User: A binder for this MarR family DNA-binding transcriptional regulator from Bacillota faces a mostly helical site where aromatic and aliphatic side chains lie beside lysines and arginines. How does it cover the oily parts while accommodating the charges?

The target sequence: MEKTLAYYVTVLRKDFKEYCSSELQKLGLTQGLFFFILYIGKHPNCSPSELSERLHMDAGHTNRTLTKLENSGFVLQDVNPDDRRAHILKLTKQGEEAFKIGHNLFSAWDNHILKDFSKKEKQDFLQTLDSLLKEGDHYVQPNMQPLNHRKCNIKK

The starting minibinder, 64 residues long: DFFDRFDDPTDLALGVLSEAFHSPDLDEVEDLAVRVVSRYGRNPSNDDAILYASPALIAVDQRQ

Model: Burying nonpolar surface generally pays, while burying a charge without a partner is costly. Each mutant tests that balance against the parent, meaning the best design so far. All structures and effects here come from computer predictions, and no experiment confirms them.

User: What does A33M do in the binder's helix 2?

Model: Computed binding goes down sharply. Binder A33 only grazes target F35, and with methionine there the binder cannot be placed reliably. The position probably lacks room for a long side chain.

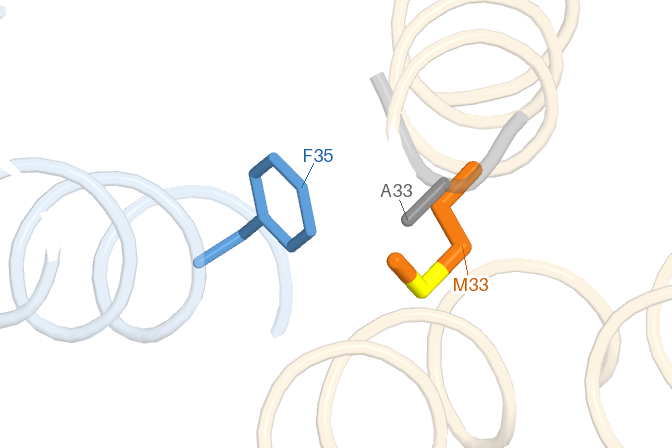
A33M beside target F35, with the old side chain gray, the new one orange and the target's residues blue. Each close-up shows one of several predicted models, with close polar atoms joined by dashes; the text follows the consensus of the predictions, so the two can differ.

User: What about E28T with D48E?

Model: The pair is predicted to be harmless, with no gain, so the parent stays. Binder position 28 makes no lasting contact either way. In helix 3, D48 forms a salt bridge with target K17; the longer glutamate still lies against K17 but pairs with target R13, apparently an even exchange.

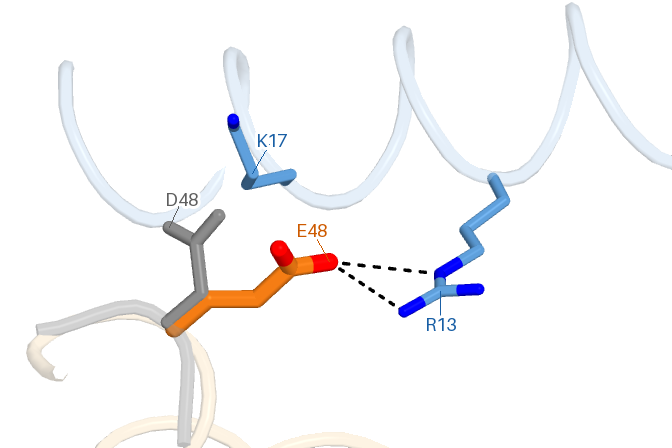
D48E with target R13 and K17.

User: And S18E, in helix 1?

Model: Computed binding holds about level. Neither serine nor glutamate steadily touches the target, so the added charge has no evident partner there. The change is not kept.

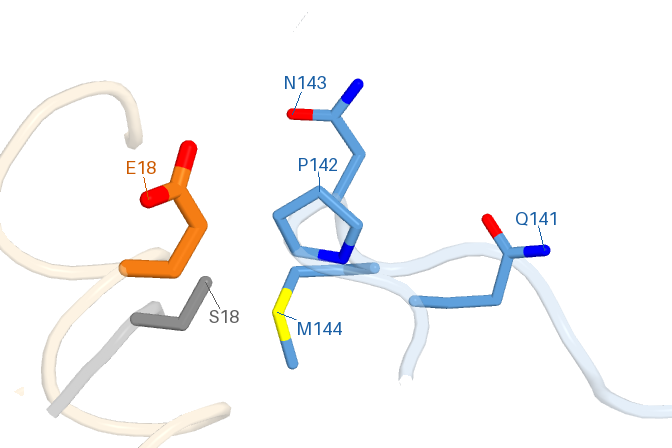
S18E with target Q141, P142, N143 and M144.

User: How does H22T fare, in the same helix?

Model: The predicted effect is about neutral, and the parent stands. Neither side chain engages the target. Elsewhere, binder F6, E30 and D48 add contacts with target M144, H43 and R13 respectively, while binder S38 leaves target H56, all to no net benefit.

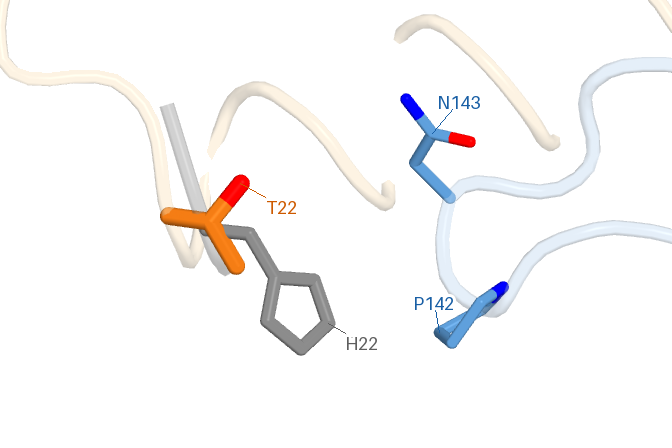
H22T with target P142 and N143.

User: What happens with V37L and L57N?

Model: They are predicted to destabilize the complex severely, leaving no dependable binding arrangement. In the parent, V37 in helix 2 rests on target F35, and L57 in helix 3 nestles among target F35, L38, Y39 and K42. Polar asparagine plausibly suits that largely oily patch poorly, though the larger leucine at 37 may share the blame.

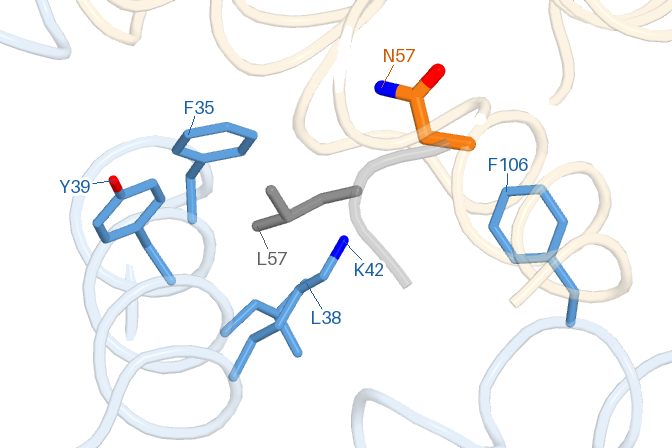
L57N laid onto the parent's pose, with target F35, L38, Y39, K42 and F106.

User: And E30L with S54V?

Model: This mutant underperforms badly in silico, and its placement is uncertain. Binder E30, in helix 2, forms salt bridges with target K42 and R54 and a hydrogen bond to target H43, which a leucine side chain cannot do. Binder S54, in helix 3, lies against target F34, where branched valine might crowd. Either change could be responsible.

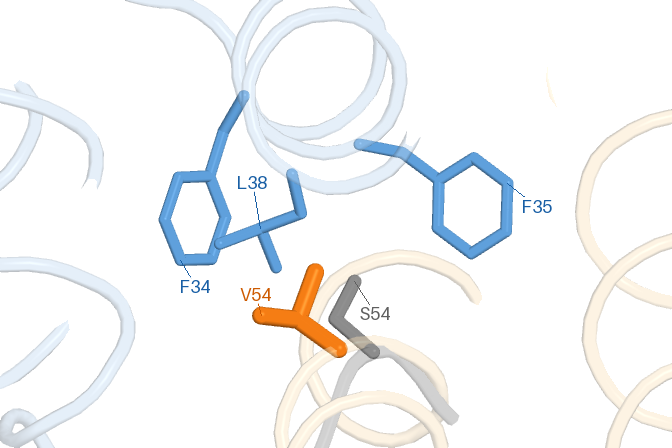
S54V laid onto the parent's pose, with target F34, F35 and L38.

User: What of D1N, V37S and L51Y together?

Model: The predicted effect is strongly negative, and no trustworthy pose emerges. Binder D1 has no steady contact to lose, but V37 covers target F35, and L51 in helix 3 meets target C20. Serine offers less nonpolar surface and tyrosine needs more room; their costs cannot be separated here.

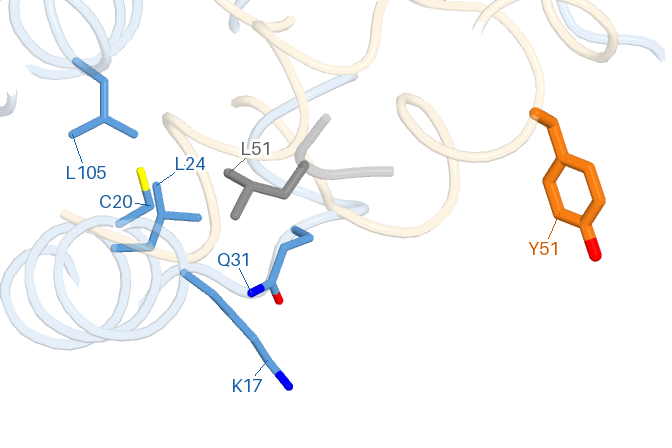
L51Y laid onto the parent's pose, with target K17, C20, L24, Q31 and L105.

User: How about L32V with L57D?

Model: Computed binding goes down steeply, again without a reliable pose. Binder L32 has no stable target contact, so suspicion falls on putting a charge where L57 meets target F35, L38 and Y39, even with target K42 nearby. Valine could also unsettle the binder's helix 2.

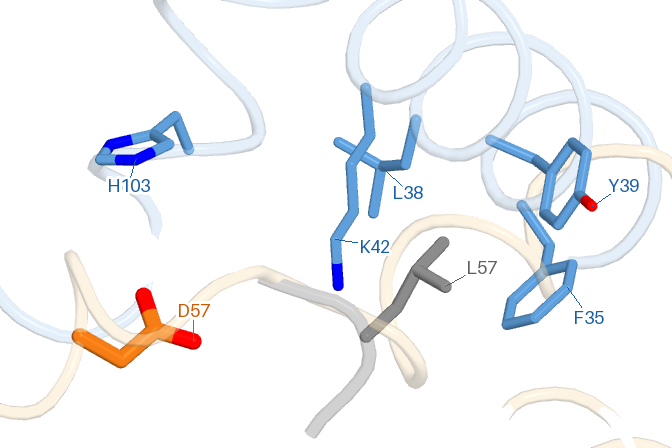
L57D laid onto the parent's pose, with target F35, L38, Y39, K42 and H103.

User: What do H22R, S38G and R42S do?

Model: This mutant outperforms the parent in silico and replaces it. Binder R22 makes no steady contact. In helix 2, S38 touches target H56 and hydrogen-bonds to the backbone of target L55, whereas glycine just brushes target L55 and M57. In the following loop, S42 keeps arginine's contact with target H61, giving up a salt bridge to target D58 but escaping the like charge of target R64. The binder shifts, and its V37 reaches target L55. Less bulk and repulsion may allow a better fit, but no change is tested alone.

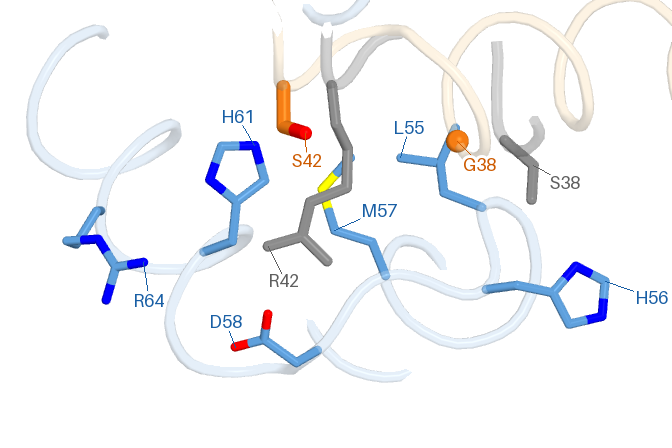
S38G and R42S with target L55, H56, M57, D58, H61 and R64.

User: What does A33Q do on that parent?

Model: It is predicted to be very harmful. Alanine's light touch on target F35 gives way to a complex with no convincing arrangement. Since polar glutamine and nonpolar methionine fare alike, size is the likely problem.

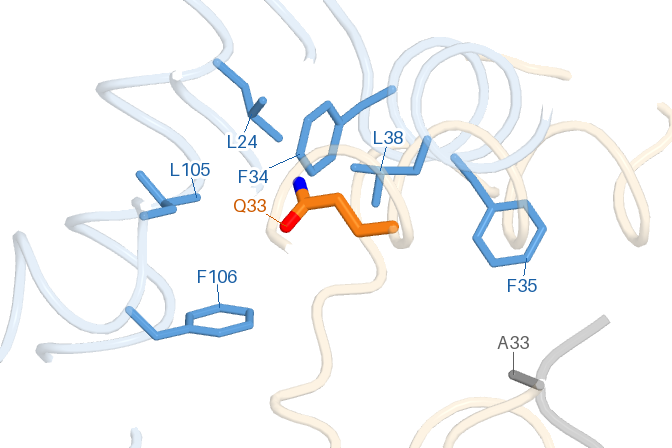
A33Q laid onto the parent's pose, with target L24, F34, F35, L38, L105 and F106.

User: And I50T with A59V, both in helix 3?

Model: Computed binding goes up, and both changes carry forward. Threonine lies against target Q31 as isoleucine does, while valine gains a faint contact with target F106. Binder A53, S54 and D61 pick up target F35, F34 and K42 respectively, though binder D47 leaves target Q31. Helix 3 seems to sit more snugly, through either change or both.

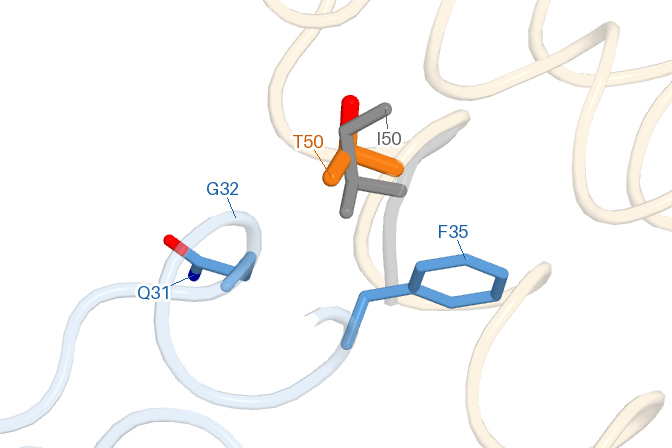
I50T with target Q31, G32 and F35.

User: What about V34A, T50L and L51F?

Model: The predicted effect is negative. Binder V34, in helix 2, spans target F35, Y39, R54 and L55; alanine retains only F35 and L55. Binder L50 hardly reaches target Q31, and F51 adds target F16 while binder Y52 loses it. Thinner packing at 34 is a reasonable explanation, though not an isolated one.

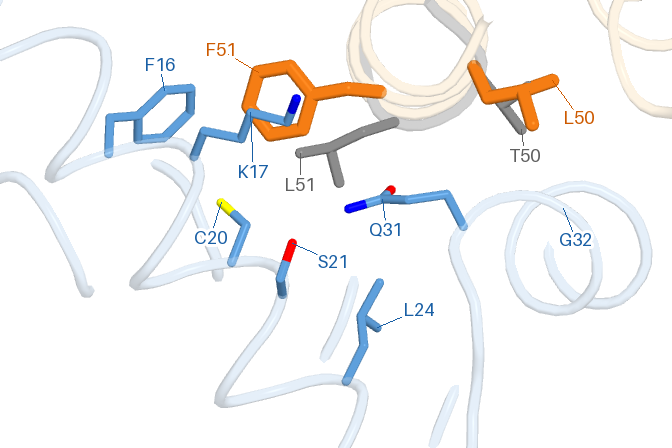
L51F and T50L with target F16, K17, C20, S21, L24, Q31 and G32.

User: How does P55L fare, in helix 3?

Model: It is predicted to stabilize the complex greatly, and this mutant becomes the parent. Proline contacts only target F106, whereas leucine reaches across target F16, C20 and F106. Among other adjustments, binder F21 meets target F106, and binder Y52 moves from target F16 to K17. Leucine probably fills a hydrophobic hollow, and it also restores the backbone NH that proline lacks, which may steady the helix.

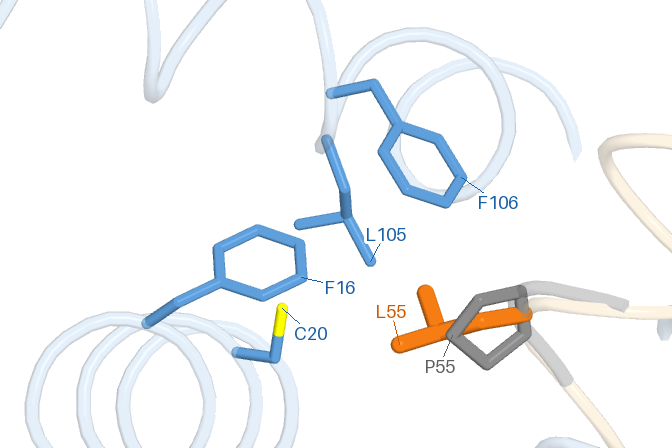
P55L with target F16, C20, L105 and F106.

User: What happens with F21L, L51F and Y52S?

Model: The mutant underperforms in silico. In helix 1, binder position 21 loses target F106. Serine at 52 gives up tyrosine's hydrogen bond to target R13 and its contact with target K17. Binder F51 reaches target C20, L24, Q31 and F34, but the pose shifts and binder L55 leaves target C20. The new ring apparently cannot make up for the losses.

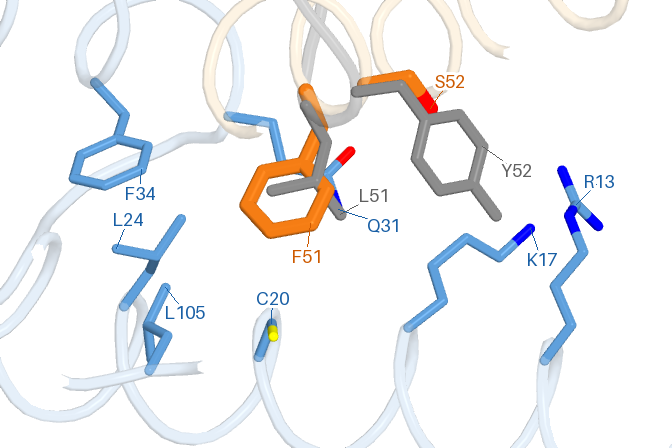
L51F and Y52S with target R13, K17, C20, L24, Q31, F34 and L105.

User: And L17E with G38L?

Model: Computed binding goes down a long way, and the binder docks differently. Its position 17, in helix 1, goes from skimming target F106 to lying on target F35. Its position 38 leaves target L55 and M57 for target H138 and V140. Leucine may be too large for the original fit, though the new charge could also disrupt it.

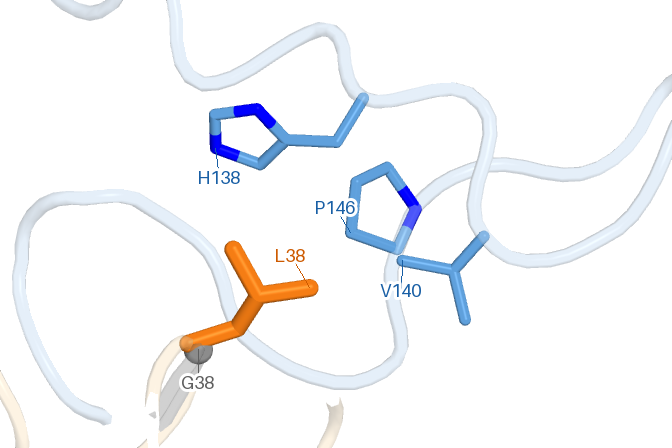
G38L with target H138, V140 and P146, the old binder laid onto the new pose.

User: What do F2Y, T50I and Q62L do?

Model: They are predicted to be harmless but no help, and are not kept. Binder position 2 has no steady contact, and either residue at 50 meets target Q31. Near the end of helix 3, leucine loses Q62's hydrogen bond to the backbone of target H103 and only grazes target H103 and F106. Unless the effects cancel, neither T50 nor that bond seems essential.

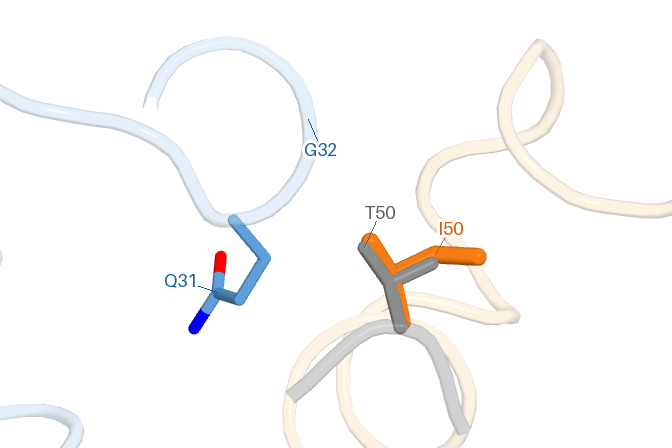
T50I with target Q31 and G32.

User: How about G38M, L51M and A53F?

Model: The predicted effect is heavily negative, with a different pose. Binder M38 ends up brushing target H138 and V140, position 51 trades target K17 and C20 for G102, H103 and F106, and F53 loses alanine's slight contact with target F35. Added bulk at 38 or 53 could prevent the original fit.

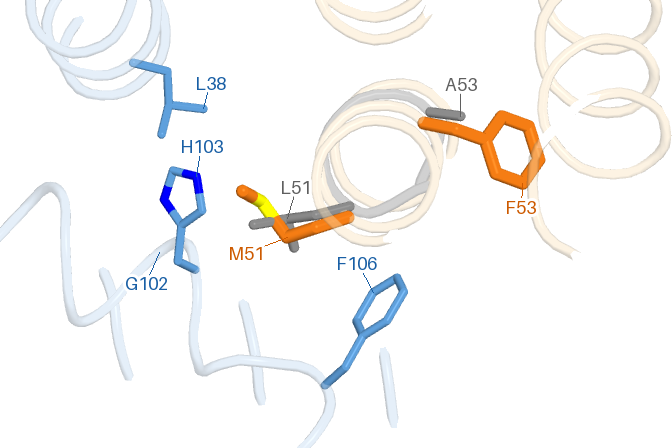
L51M and A53F with target L38, G102, H103 and F106, the old binder laid onto the new pose.

User: And G38M with S42N and S54F?

Model: These are predicted to destabilize the complex drastically. The binder again sits differently: M38 skims target V140 and M144, N42 loses target H61, and position 54 moves from target F34 to F16. Every mutant with a large residue at 38 changes pose, which suggests tight space there, although each carries other changes.

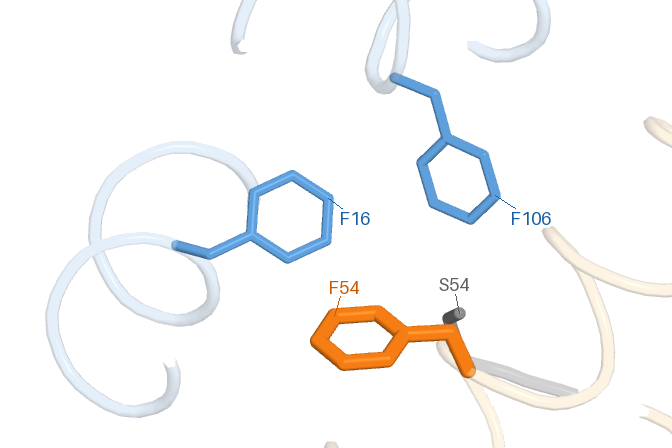
S54F with target F16 and F106, the old binder laid onto the new pose.

User: What of V37Y, L51D and Q62T?

Model: Computed binding goes down. Binder Y37 spreads over target G32, F35, F36, L55 and M57 and hydrogen-bonds to the G32 backbone. Binder D51 forms a salt bridge with target K17 but leaves target C20, and T62 scarcely reaches target H103. Binder V34 and L55 also lose target F35 and C20 respectively. The contacts do not clearly explain the result, though lost nonpolar packing may outweigh the gains.

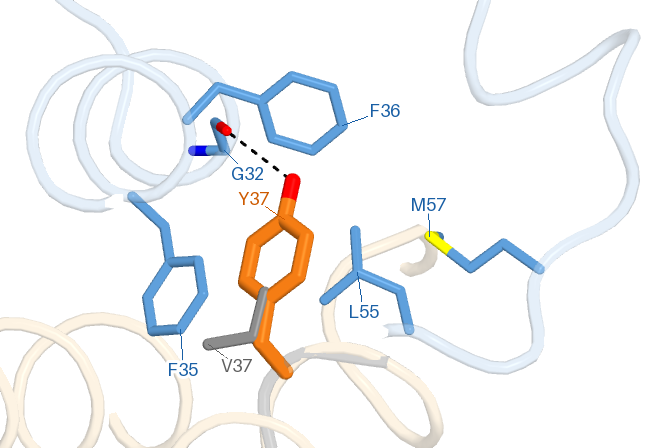
V37Y with target G32, F35, F36, L55 and M57.

User: Which design comes out best overall?

Model: The one carrying H22R, S38G, R42S, I50T, P55L and A59V. It far outperforms the start in silico, and its interface is predicted with confidence.

Its sequence: DFFDRFDDPTDLALGVLSEAFRSPDLDEVEDLAVRVVGRYGSNPSNDDATLYASLALIVVDQRQ

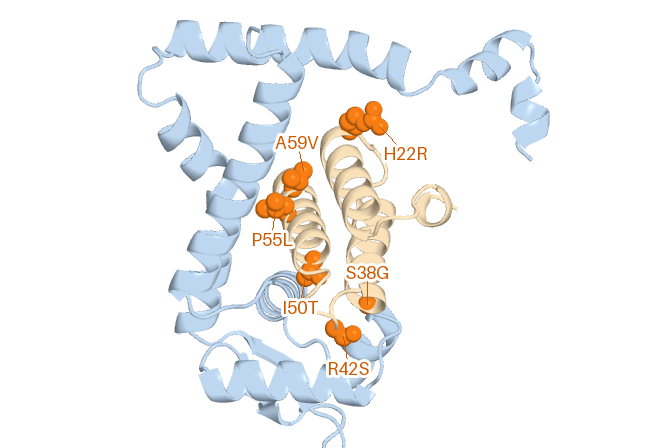
The whole final complex, with the target pale blue, the binder pale orange and side chains that differ from the start as orange spheres.

User: So what does this target want from a binder?

Model: The predictions favor a hydrophobic center built from helices 2 and 3. The clearest evidence is for leucine at binder position 55, against target F16, C20 and F106. Binder L51, L57 and I58 extend that surface over target C20, F34, F35 and L38, binder F21 and V59 adjoin target F106, and binder V34 and V37 cover target F35 and L55.

Around it, the favored design sets acids against the target's bases: binder E30, D31 and D61 toward target K42 or R54, and an acid at 48 toward target K17 or R13. Binder Y52 hydrogen-bonds to target R13, and binder R22 pairs with target D137 in the final model, though the separate worth of these polar contacts is untested.

The predictions also favor keeping alanine at binder position 33 and, less certainly, small residues at 38, 53 and 54. They argue against proline at 55 and, from combined changes only, against polar residues at 57, a smaller side chain at 34, and aromatic or acidic residues at 51.